# Designing a minibinder against a DUF6471 domain

The site on this target, a DUF6471 domain-containing protein from Sphingomonadales, posed a problem of mixed chemistry. Lysines and arginines lay among hydrophobic side chains, close to a glycine-rich loop. Any binder had to cover greasy surface without stripping water from charged groups and leaving them unpaired. All structures and binding effects described here were inferred by computation, not observed.

Target sequence: MADESGITDADWESVAKNLLRGQLMTKGLSYAKLAEAMAGIGVEETEVSIKNKVGRGRFTFMFFLQAMTAIGTSRILLPTLAELEQGHGVGRGGAQTFAKKVSLSDTD

Starting binder, 64 residues: SRERARELVERLGDEYLDWLISAKFSPEEKVRRYAEAEEAFGRFAEEGDLAGALRYIAREKAEQ

The two are predicted to dock like this:
Amino acid sequence: MADESGITDADWESVAKNLLRGQLMTKGLSYAKLAEAMAGIGVEETEVSIKNKVGRGRFTFMFFLQAMTAIGTSRILLPTLAELEQGHGVGRGGAQTFAKKVSLSDTD
Amino acid sequence: SRERARELVERLGDEYLDWLISAKFSPEEKVRRYAEAEEAFGRFAEEGDLAGALRYIAREKAEQ
């Protein structure tokens, strides 16, 4: 049993990482392809820098916006507090969860 | 312990997903392999099957 009663910093970092990974998984993109896409909109990022930023879950919001814009993602469904408290979006399953949310929550 | 085995399986699954993003599969193959991995690691974790998880990863990396 976990001895934590709340959402930790590590959980938040995992969710941030998974929001981005989920979009790459939806499109089957590699970090190399993400770097190419970002260069296409004038943002210079290397594959190595992207791997490090994504792996830590501590990338800036500006970086996240640039990445999403570069791959054409304009809508992201964030988890609710209740979902986060249930471990939604954290760890292995979190990336898959965010990959699947787009069609159900898309108001278009 | 079973709890420790489950924890290690979850870590391996997360690391596998990071590897898969950079793997040399086509985009369509990656999408399929993400779904298959979620199902497989869910079972490995529930069963505490660390050896199965390691074998799965080794097989996937050999197929690249």

The binder's first helix offered Glu10, Asp14 and Asp18 to the target's basic residues, with Leu17 and Ile21 packed alongside. Its second helix made contact through Pro27, Val31, Tyr34 and Glu38. Each variant was made from the best design so far, called the parent, and compared with it. Edited residues always belong to the binder.

## Val31Ala, Tyr34Lys and Glu38Tyr

On the second helix, Val31 touched target Thr26, Tyr34 target Met25, and Glu38 target Gln96. For binding, replacing them with Ala, Lys and Tyr was predicted to be detrimental. No reliable complex emerged, although trading a ring for a charge beside methionine was a plausible cost.

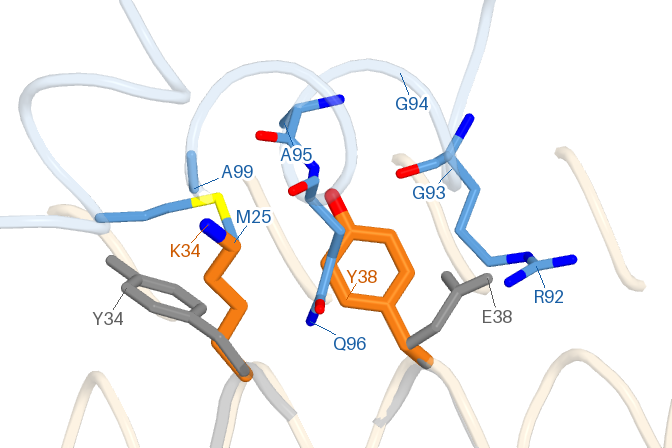
Glu38Tyr and Tyr34Lys overlaid on the parent's pose near target Met25 and Gln96, with old side chains gray, new ones orange and target residues blue. These views use one predicted model apiece and draw its polar contacts as dashes; the description keeps to bonds found in a majority of the models.

## Glu3Gln, Asp14Glu and Leu17Ala

Glu3 had no lasting contact, Asp14 formed salt bridges with target Lys17 and Arg21, and Leu17 lay against that arginine. With all three changed, the model indicated impaired binding. The pose was uncertain, but a longer acid and a shorter hydrophobic neighbor may have fitted the arginine less well.

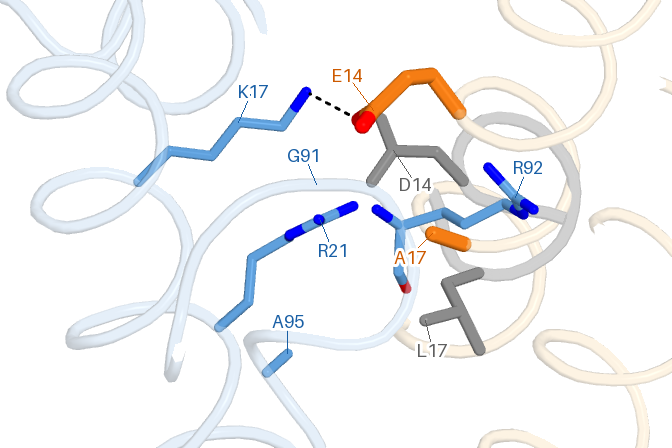
Asp14Glu and Leu17Ala near target Lys17 and Arg21.

## Gly13Arg, Ser22Asp and Tyr34Phe

Gly13 made no steady contact, Ser22 grazed target Ser30 and Tyr31, and Tyr34 rested on target Met25. This variant was expected to bind more tightly and became the parent.

Phe34 packed against target Asn18, Met25 and Phe98, where a ring without a hydroxyl may have been easier to bury. Asp22 accepted a hydrogen bond from the backbone of target Tyr31 and paired with target Lys51, despite the like charge of target Glu47 nearby. Arg13 only brushed the target. The edits came together, so none could claim the gain alone.

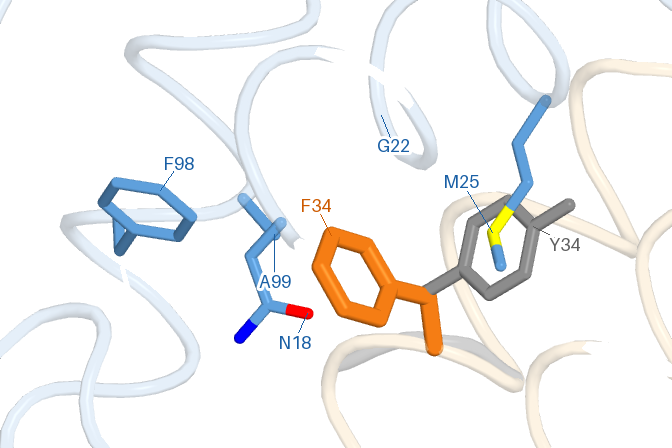
Tyr34Phe near target Asn18, Met25 and Phe98, with the old binder overlaid on the new pose.

## Asp14Lys, Leu20Phe and Glu36Asp

Asp14 bridged target Lys17 and Arg21, Leu20 touched target Met25, and Glu36 skimmed target Gln96. The modelled variant associated much less readily than the parent. The pose shifted: Lys14 lay against target Gly91, Phe20 and Asp36 had no steady partners, and binder Asp18 lost target Tyr31. Reversing a charge beside basic residues probably contributed.

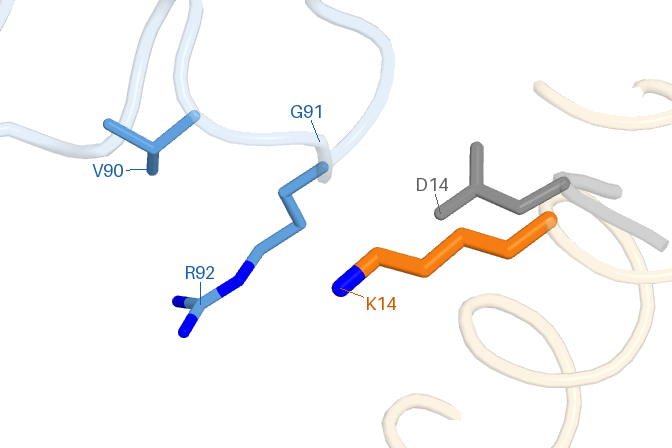
Asp14Lys near target Val90, Gly91 and Arg92, with the old binder overlaid on the new pose.

## Leu20Met, Phe34Ile and Glu46Asn

Leu20 and Phe34 both met target Met25, the ring also reaching target Asn18 and Phe98, while Glu46 had no stable partner. The prediction for these edits was a large loss. No dependable pose was found, though reshaping both residues against the methionine may have spoiled the fit.

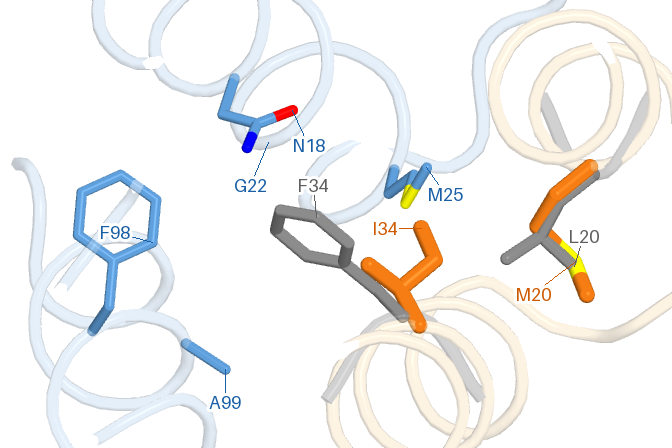
Phe34Ile and Leu20Met overlaid on the parent's pose near target Met25 and Phe98.

## Ile21Val

Ile21 sat among target Arg21, Leu24, Met25, Ser30 and Tyr31. Versus the parent, the valine variant was predicted to bind better, and it was carried forward. Val21 kept the same neighbors, while binder Val31 lost touch with target Met25. The contacts did not explain the gain; perhaps a branched side chain one carbon smaller sat more comfortably.

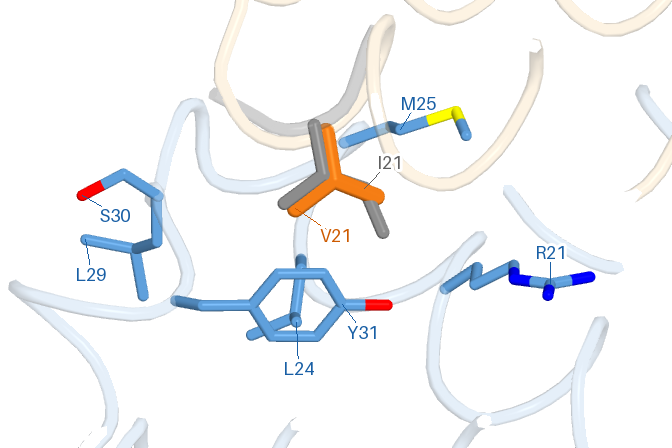
Ile21Val among target Arg21, Leu24, Met25, Ser30 and Tyr31.

## Leu20Ala, Val31Thr and Glu38Ser

Leu20 contacted target Met25, Val31 target Thr26 and Ser103, and Glu38 target Ala95. These edits were computed to be strongly detrimental to binding. Ala20 and Ser38 kept their partners, but Thr31 only grazed target Met25 and Thr26. New contacts formed elsewhere, yet smaller or more polar side chains probably buried less hydrophobic surface.

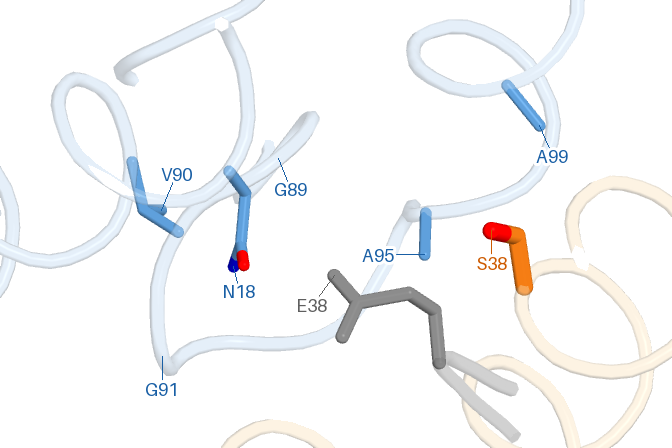
Glu38Ser near target Asn18, Gly91 and Ala95.

## Lys30Leu, Phe34Glu and Glu36Lys

Lys30 and Phe34 leaned on target Met25, Phe34 also touched target Asn18, Phe98 and Ala99, and Glu36 just reached target Gln96. Severe impairment of binding followed in the prediction. The binder could not be placed with confidence. A carboxylate would suit the ring's largely nonpolar surroundings poorly, though the other edits may also have mattered.

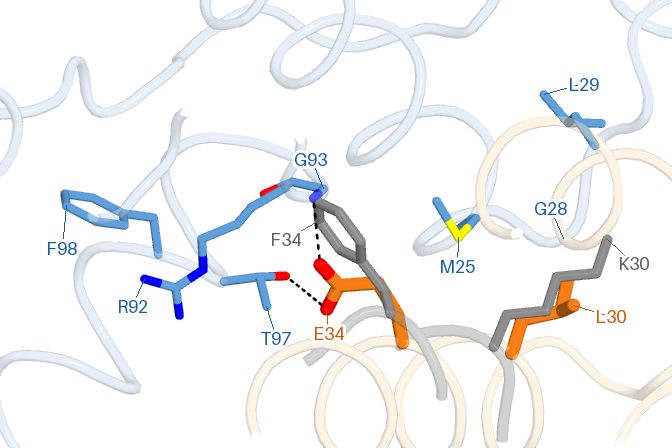
Phe34Glu and Lys30Leu near target Met25, Gly28 and Phe98.

## Ala37Gly, Glu38Gln and Gly42Ser

Ala37 had no steady partner, Glu38 rested on target Ala95, and Gly42 lightly touched target Gly91. One would expect this variant to bind more tightly, and it became the parent.

Ser42 hydrogen-bonded to the backbone of target Gly91. Glycine-rich loops leave their backbone accessible, so a small hydroxyl was a plausible source of the gain, although it was not tested alone. Gln38 brushed target Asn18, Gly91 and Ala95, Gly37 made no lasting contact, and binder Arg13 lost a hydrogen bond to target Ser14.

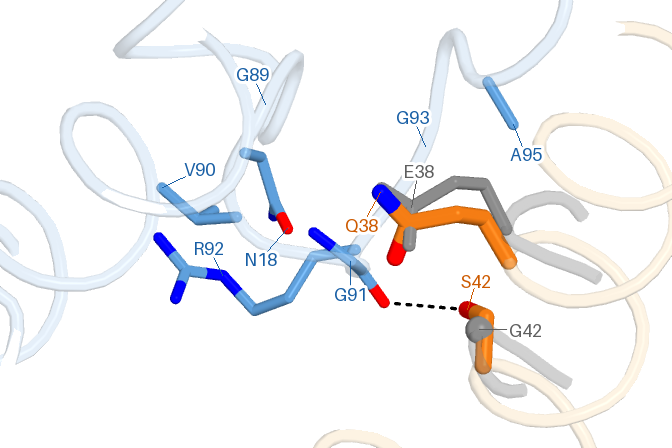
Glu38Gln and Gly42Ser near target Asn18, Gly91 and Ala95.

## Asp18Met

Asp18 formed a salt bridge with target Arg21, and both hydrogen-bonded to and lay against target Tyr31. In the model, the methionine variant associated less readily. Met18 packed against target Tyr31, Lys51 and Val54, and binder Arg6 came near the like-charged target Arg92. The added packing apparently did not repay the lost polar bonds.

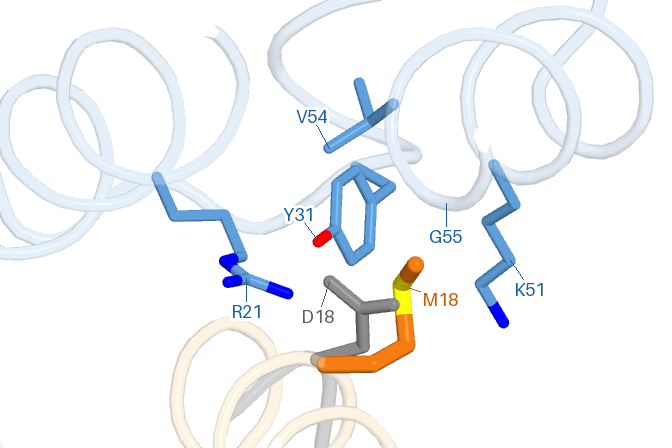
Asp18Met near target Arg21, Tyr31, Lys51 and Val54.

## Pro27Leu, Lys30Met and Ala35Tyr

Pro27 lay against target Gly28, Lys30 against target Met25, and Ala35 against target Gln96. The computed verdict on binding was a heavy loss. With no trustworthy pose, the cause remained open; larger residues at 27 and 35 may have crowded the target.

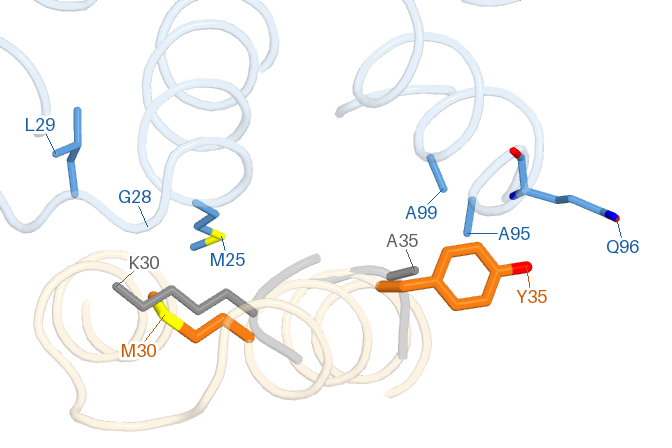
Ala35Tyr and Lys30Met near target Met25 and Gln96.

## Phe34Ile

Here Phe34, which contacted target Asn18, Met25 and Phe98, was changed alone. Against the parent, the variant was predicted to bind far worse. Ile34 kept target Met25 and Phe98 but not Asn18. Binder Ala35 also left target Gln96, and binder Ser42 lost its hydrogen bond. Hydrophobicity alone seemed insufficient: the flat ring probably helped seat the second helix.

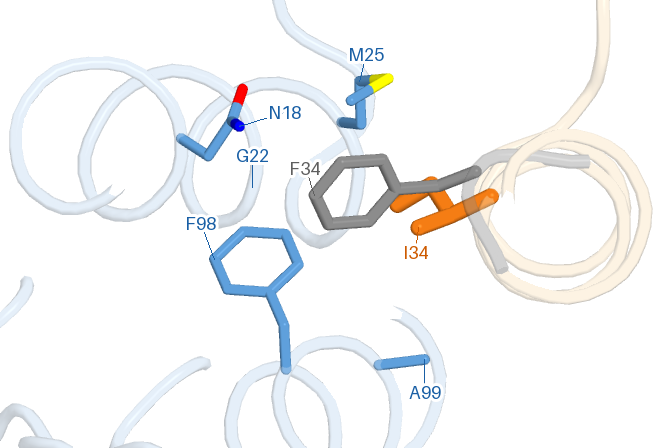
Phe34Ile near target Asn18, Met25 and Phe98.

## Val21Trp

Val21 occupied the space lined by target Arg21, Leu24, Met25, Ser30 and Tyr31. For binding, tryptophan was predicted to be highly detrimental. No convincing complex formed. The indole was probably too large for a space where even isoleucine had fared worse than valine.

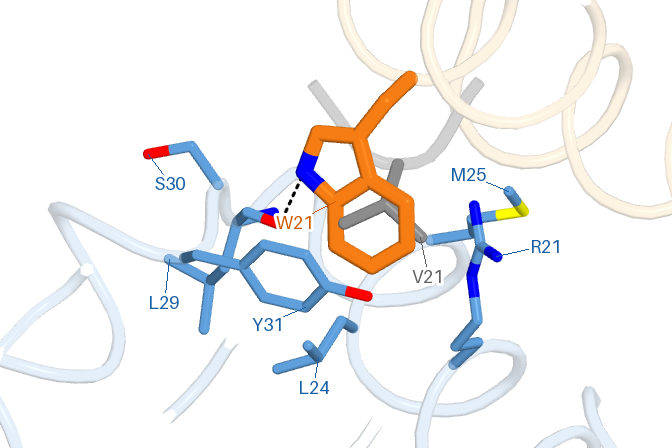
Val21Trp among target Arg21, Leu24, Met25 and Tyr31.

## Asp18Phe, Val31Tyr and Ala35Phe

Asp18 engaged target Arg21 and Tyr31, Val31 touched target Thr26, and Ala35 touched target Gln96. All became aromatic, and the expected consequence was badly impaired binding. The pose was unresolved, but the edits removed the carboxylate and added bulk where there may have been little room.

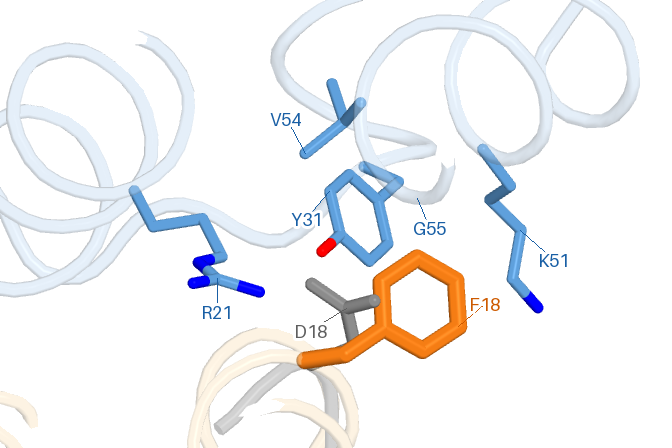
Asp18Phe near target Arg21, Tyr31 and Lys51.

## Asp18Glu, Val21Ala and Phe34Asn

Asp18 and Val21 both met target Arg21 and Tyr31, while Val21 and Phe34 shared target Met25. This variant would be expected to bind much more weakly. It gave no reliable pose. Although the charge at 18 was preserved, Ala21 and Asn34 probably offered too little nonpolar surface.

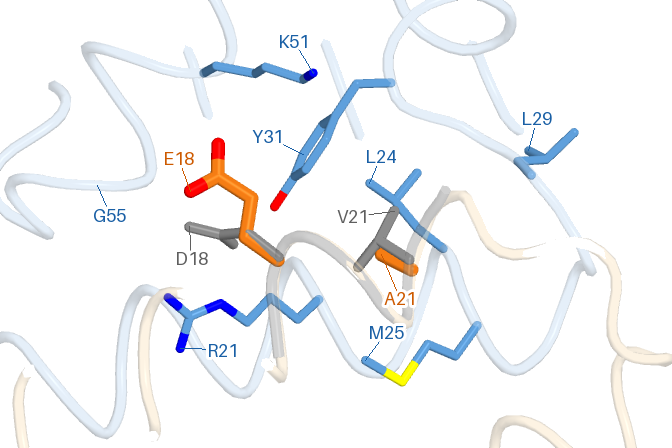
Val21Ala and Asp18Glu overlaid on the parent's pose near target Arg21, Met25 and Tyr31.

## Asp22Glu, Phe34Tyr and Ser42Gln

Asp22 engaged target Tyr31 and Lys51, Phe34 lay against target Asn18, Met25 and Phe98, and Ser42 bonded to the backbone of target Gly91. The variant was modelled as associating far less readily.

Glu22 kept the backbone hydrogen bond to target Tyr31 but lost the salt bridge to target Lys51, while staying near target Glu47. Tyr34 kept the ring's partners and added target Ala99, and Gln42 bonded to the backbone of target Arg92 and Gly93 instead. Uncompensated repulsion at 22 and the restored hydroxyl at 34 were both possible costs.

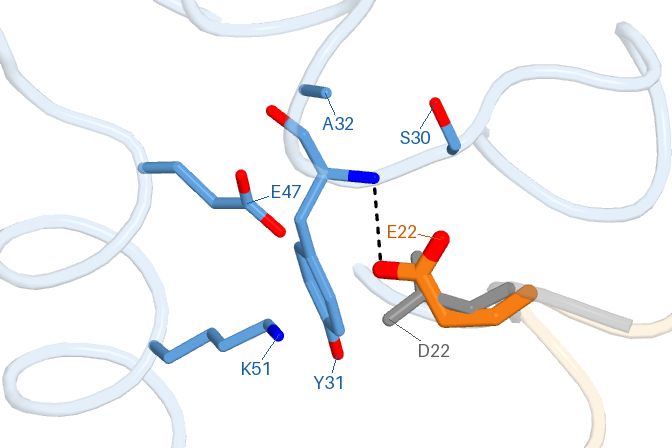
Asp22Glu near target Tyr31, Glu47 and Lys51.

## Tyr16Phe, Phe34Glu and Gln38Phe

Tyr16 had no steady contact, Phe34 touched target Asn18, Met25 and Phe98, and Gln38 skimmed target Asn18, Gly91 and Ala95. The predicted result for binding was a loss. Glu34 retained only target Met25, Phe16 found no partner, and binder Ala35 and Ser42 lost their contacts. Phe38 packed against target Asn18, perhaps partly standing in for the missing ring.

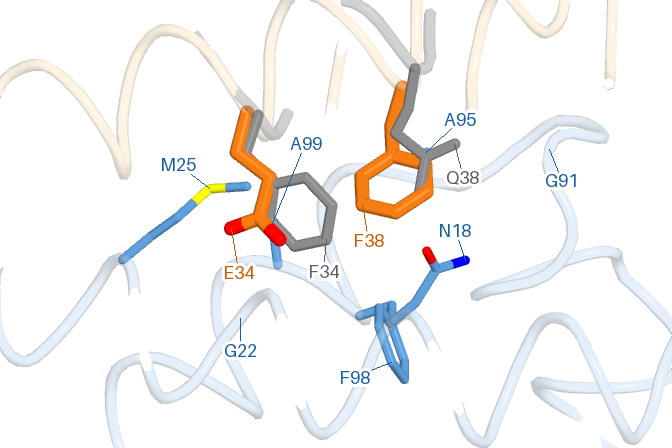
Phe34Glu and Gln38Phe near target Asn18, Met25 and Phe98.

## Leu17Gly, Leu20Phe and Ala35Gly

Leu17 rested on target Arg21, Leu20 on target Met25, and Ala35 on target Gln96. Compared with the parent, this variant was computed to bind much worse. Its placement was uncertain. Glycine removes packing and tends to destabilize helices, though Phe20 may have shared the blame.

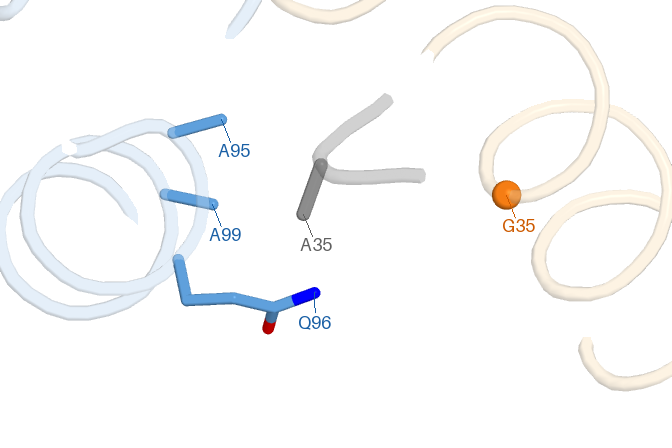
Ala35Gly overlaid on the parent's pose near target Ala95, Gln96 and Ala99.

## Asp14Asn

Asp14 formed salt bridges with target Lys17 and Arg21. For binding, its amide counterpart was predicted to be roughly neutral, and the parent was kept. Asn14 hydrogen-bonded to the same residues, and binder Arg13 gained packing and a backbone hydrogen bond at target Gly91. A short hydrogen-bond acceptor apparently sufficed without the charge.

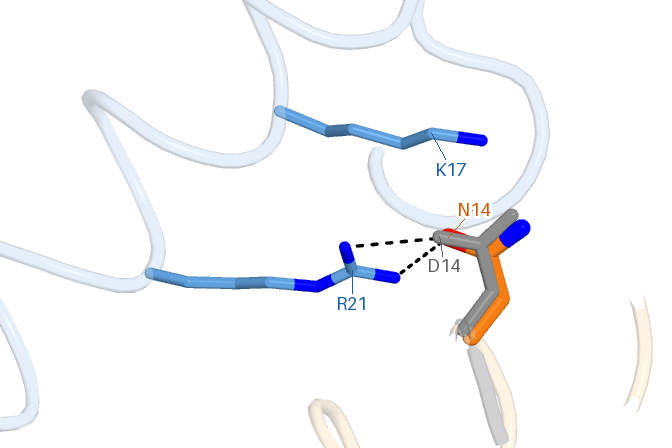
Asp14Asn near target Lys17 and Arg21.

## The resulting design

The best design carried Gly13Arg, Ile21Val, Ser22Asp, Tyr34Phe, Ala37Gly, Glu38Gln and Gly42Ser. It was predicted to bind far better than the starting design, with a confidently modelled interface.

Final binder: SRERARELVERLRDEYLDWLVDAKFSPEEKVRRFAEGQEAFSRFAEEGDLAGALRYIAREKAEQ

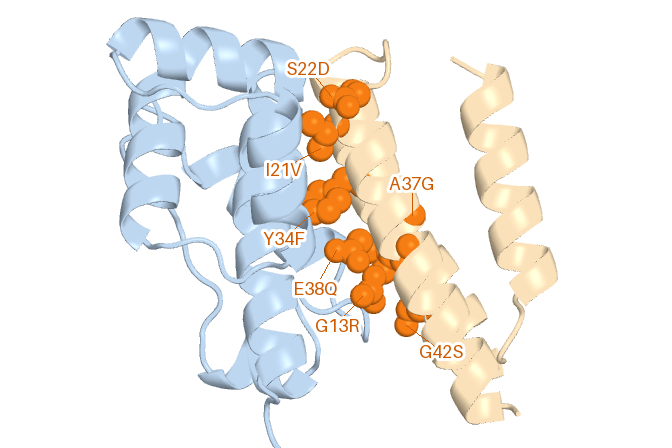
The final complex, with the target pale blue, the binder pale orange and side chains that differ from the start as orange spheres.

## What this target wants from a binder

The predictions favored closely fitted packing around target Met25. Binder position 21 preferred a small branched side chain, valine, and position 34 a phenylalanine ring reaching target Asn18 and Phe98. Single edits supported both choices. Binder Leu17, Leu20, Pro27, Lys30, Val31 and Ala35 completed the packing, but were only changed in groups.

Around that center, the predictions favored short polar side chains: binder Asp18 for target Arg21 and Tyr31, and Asp or Asn at binder position 14 for target Lys17 and Arg21. Less certainly, they favored binder Asp22 for target Lys51 and the Tyr31 backbone, and binder Ser42 for the backbone of target Gly91.

The clearest things to avoid were bulk at binder position 21, losing the ring at 34, and trading the acid at 18 for a hydrophobic side chain. Combined edits also cautioned against a positive charge at 14, a longer acid at 22, and large rings at 31 and 35.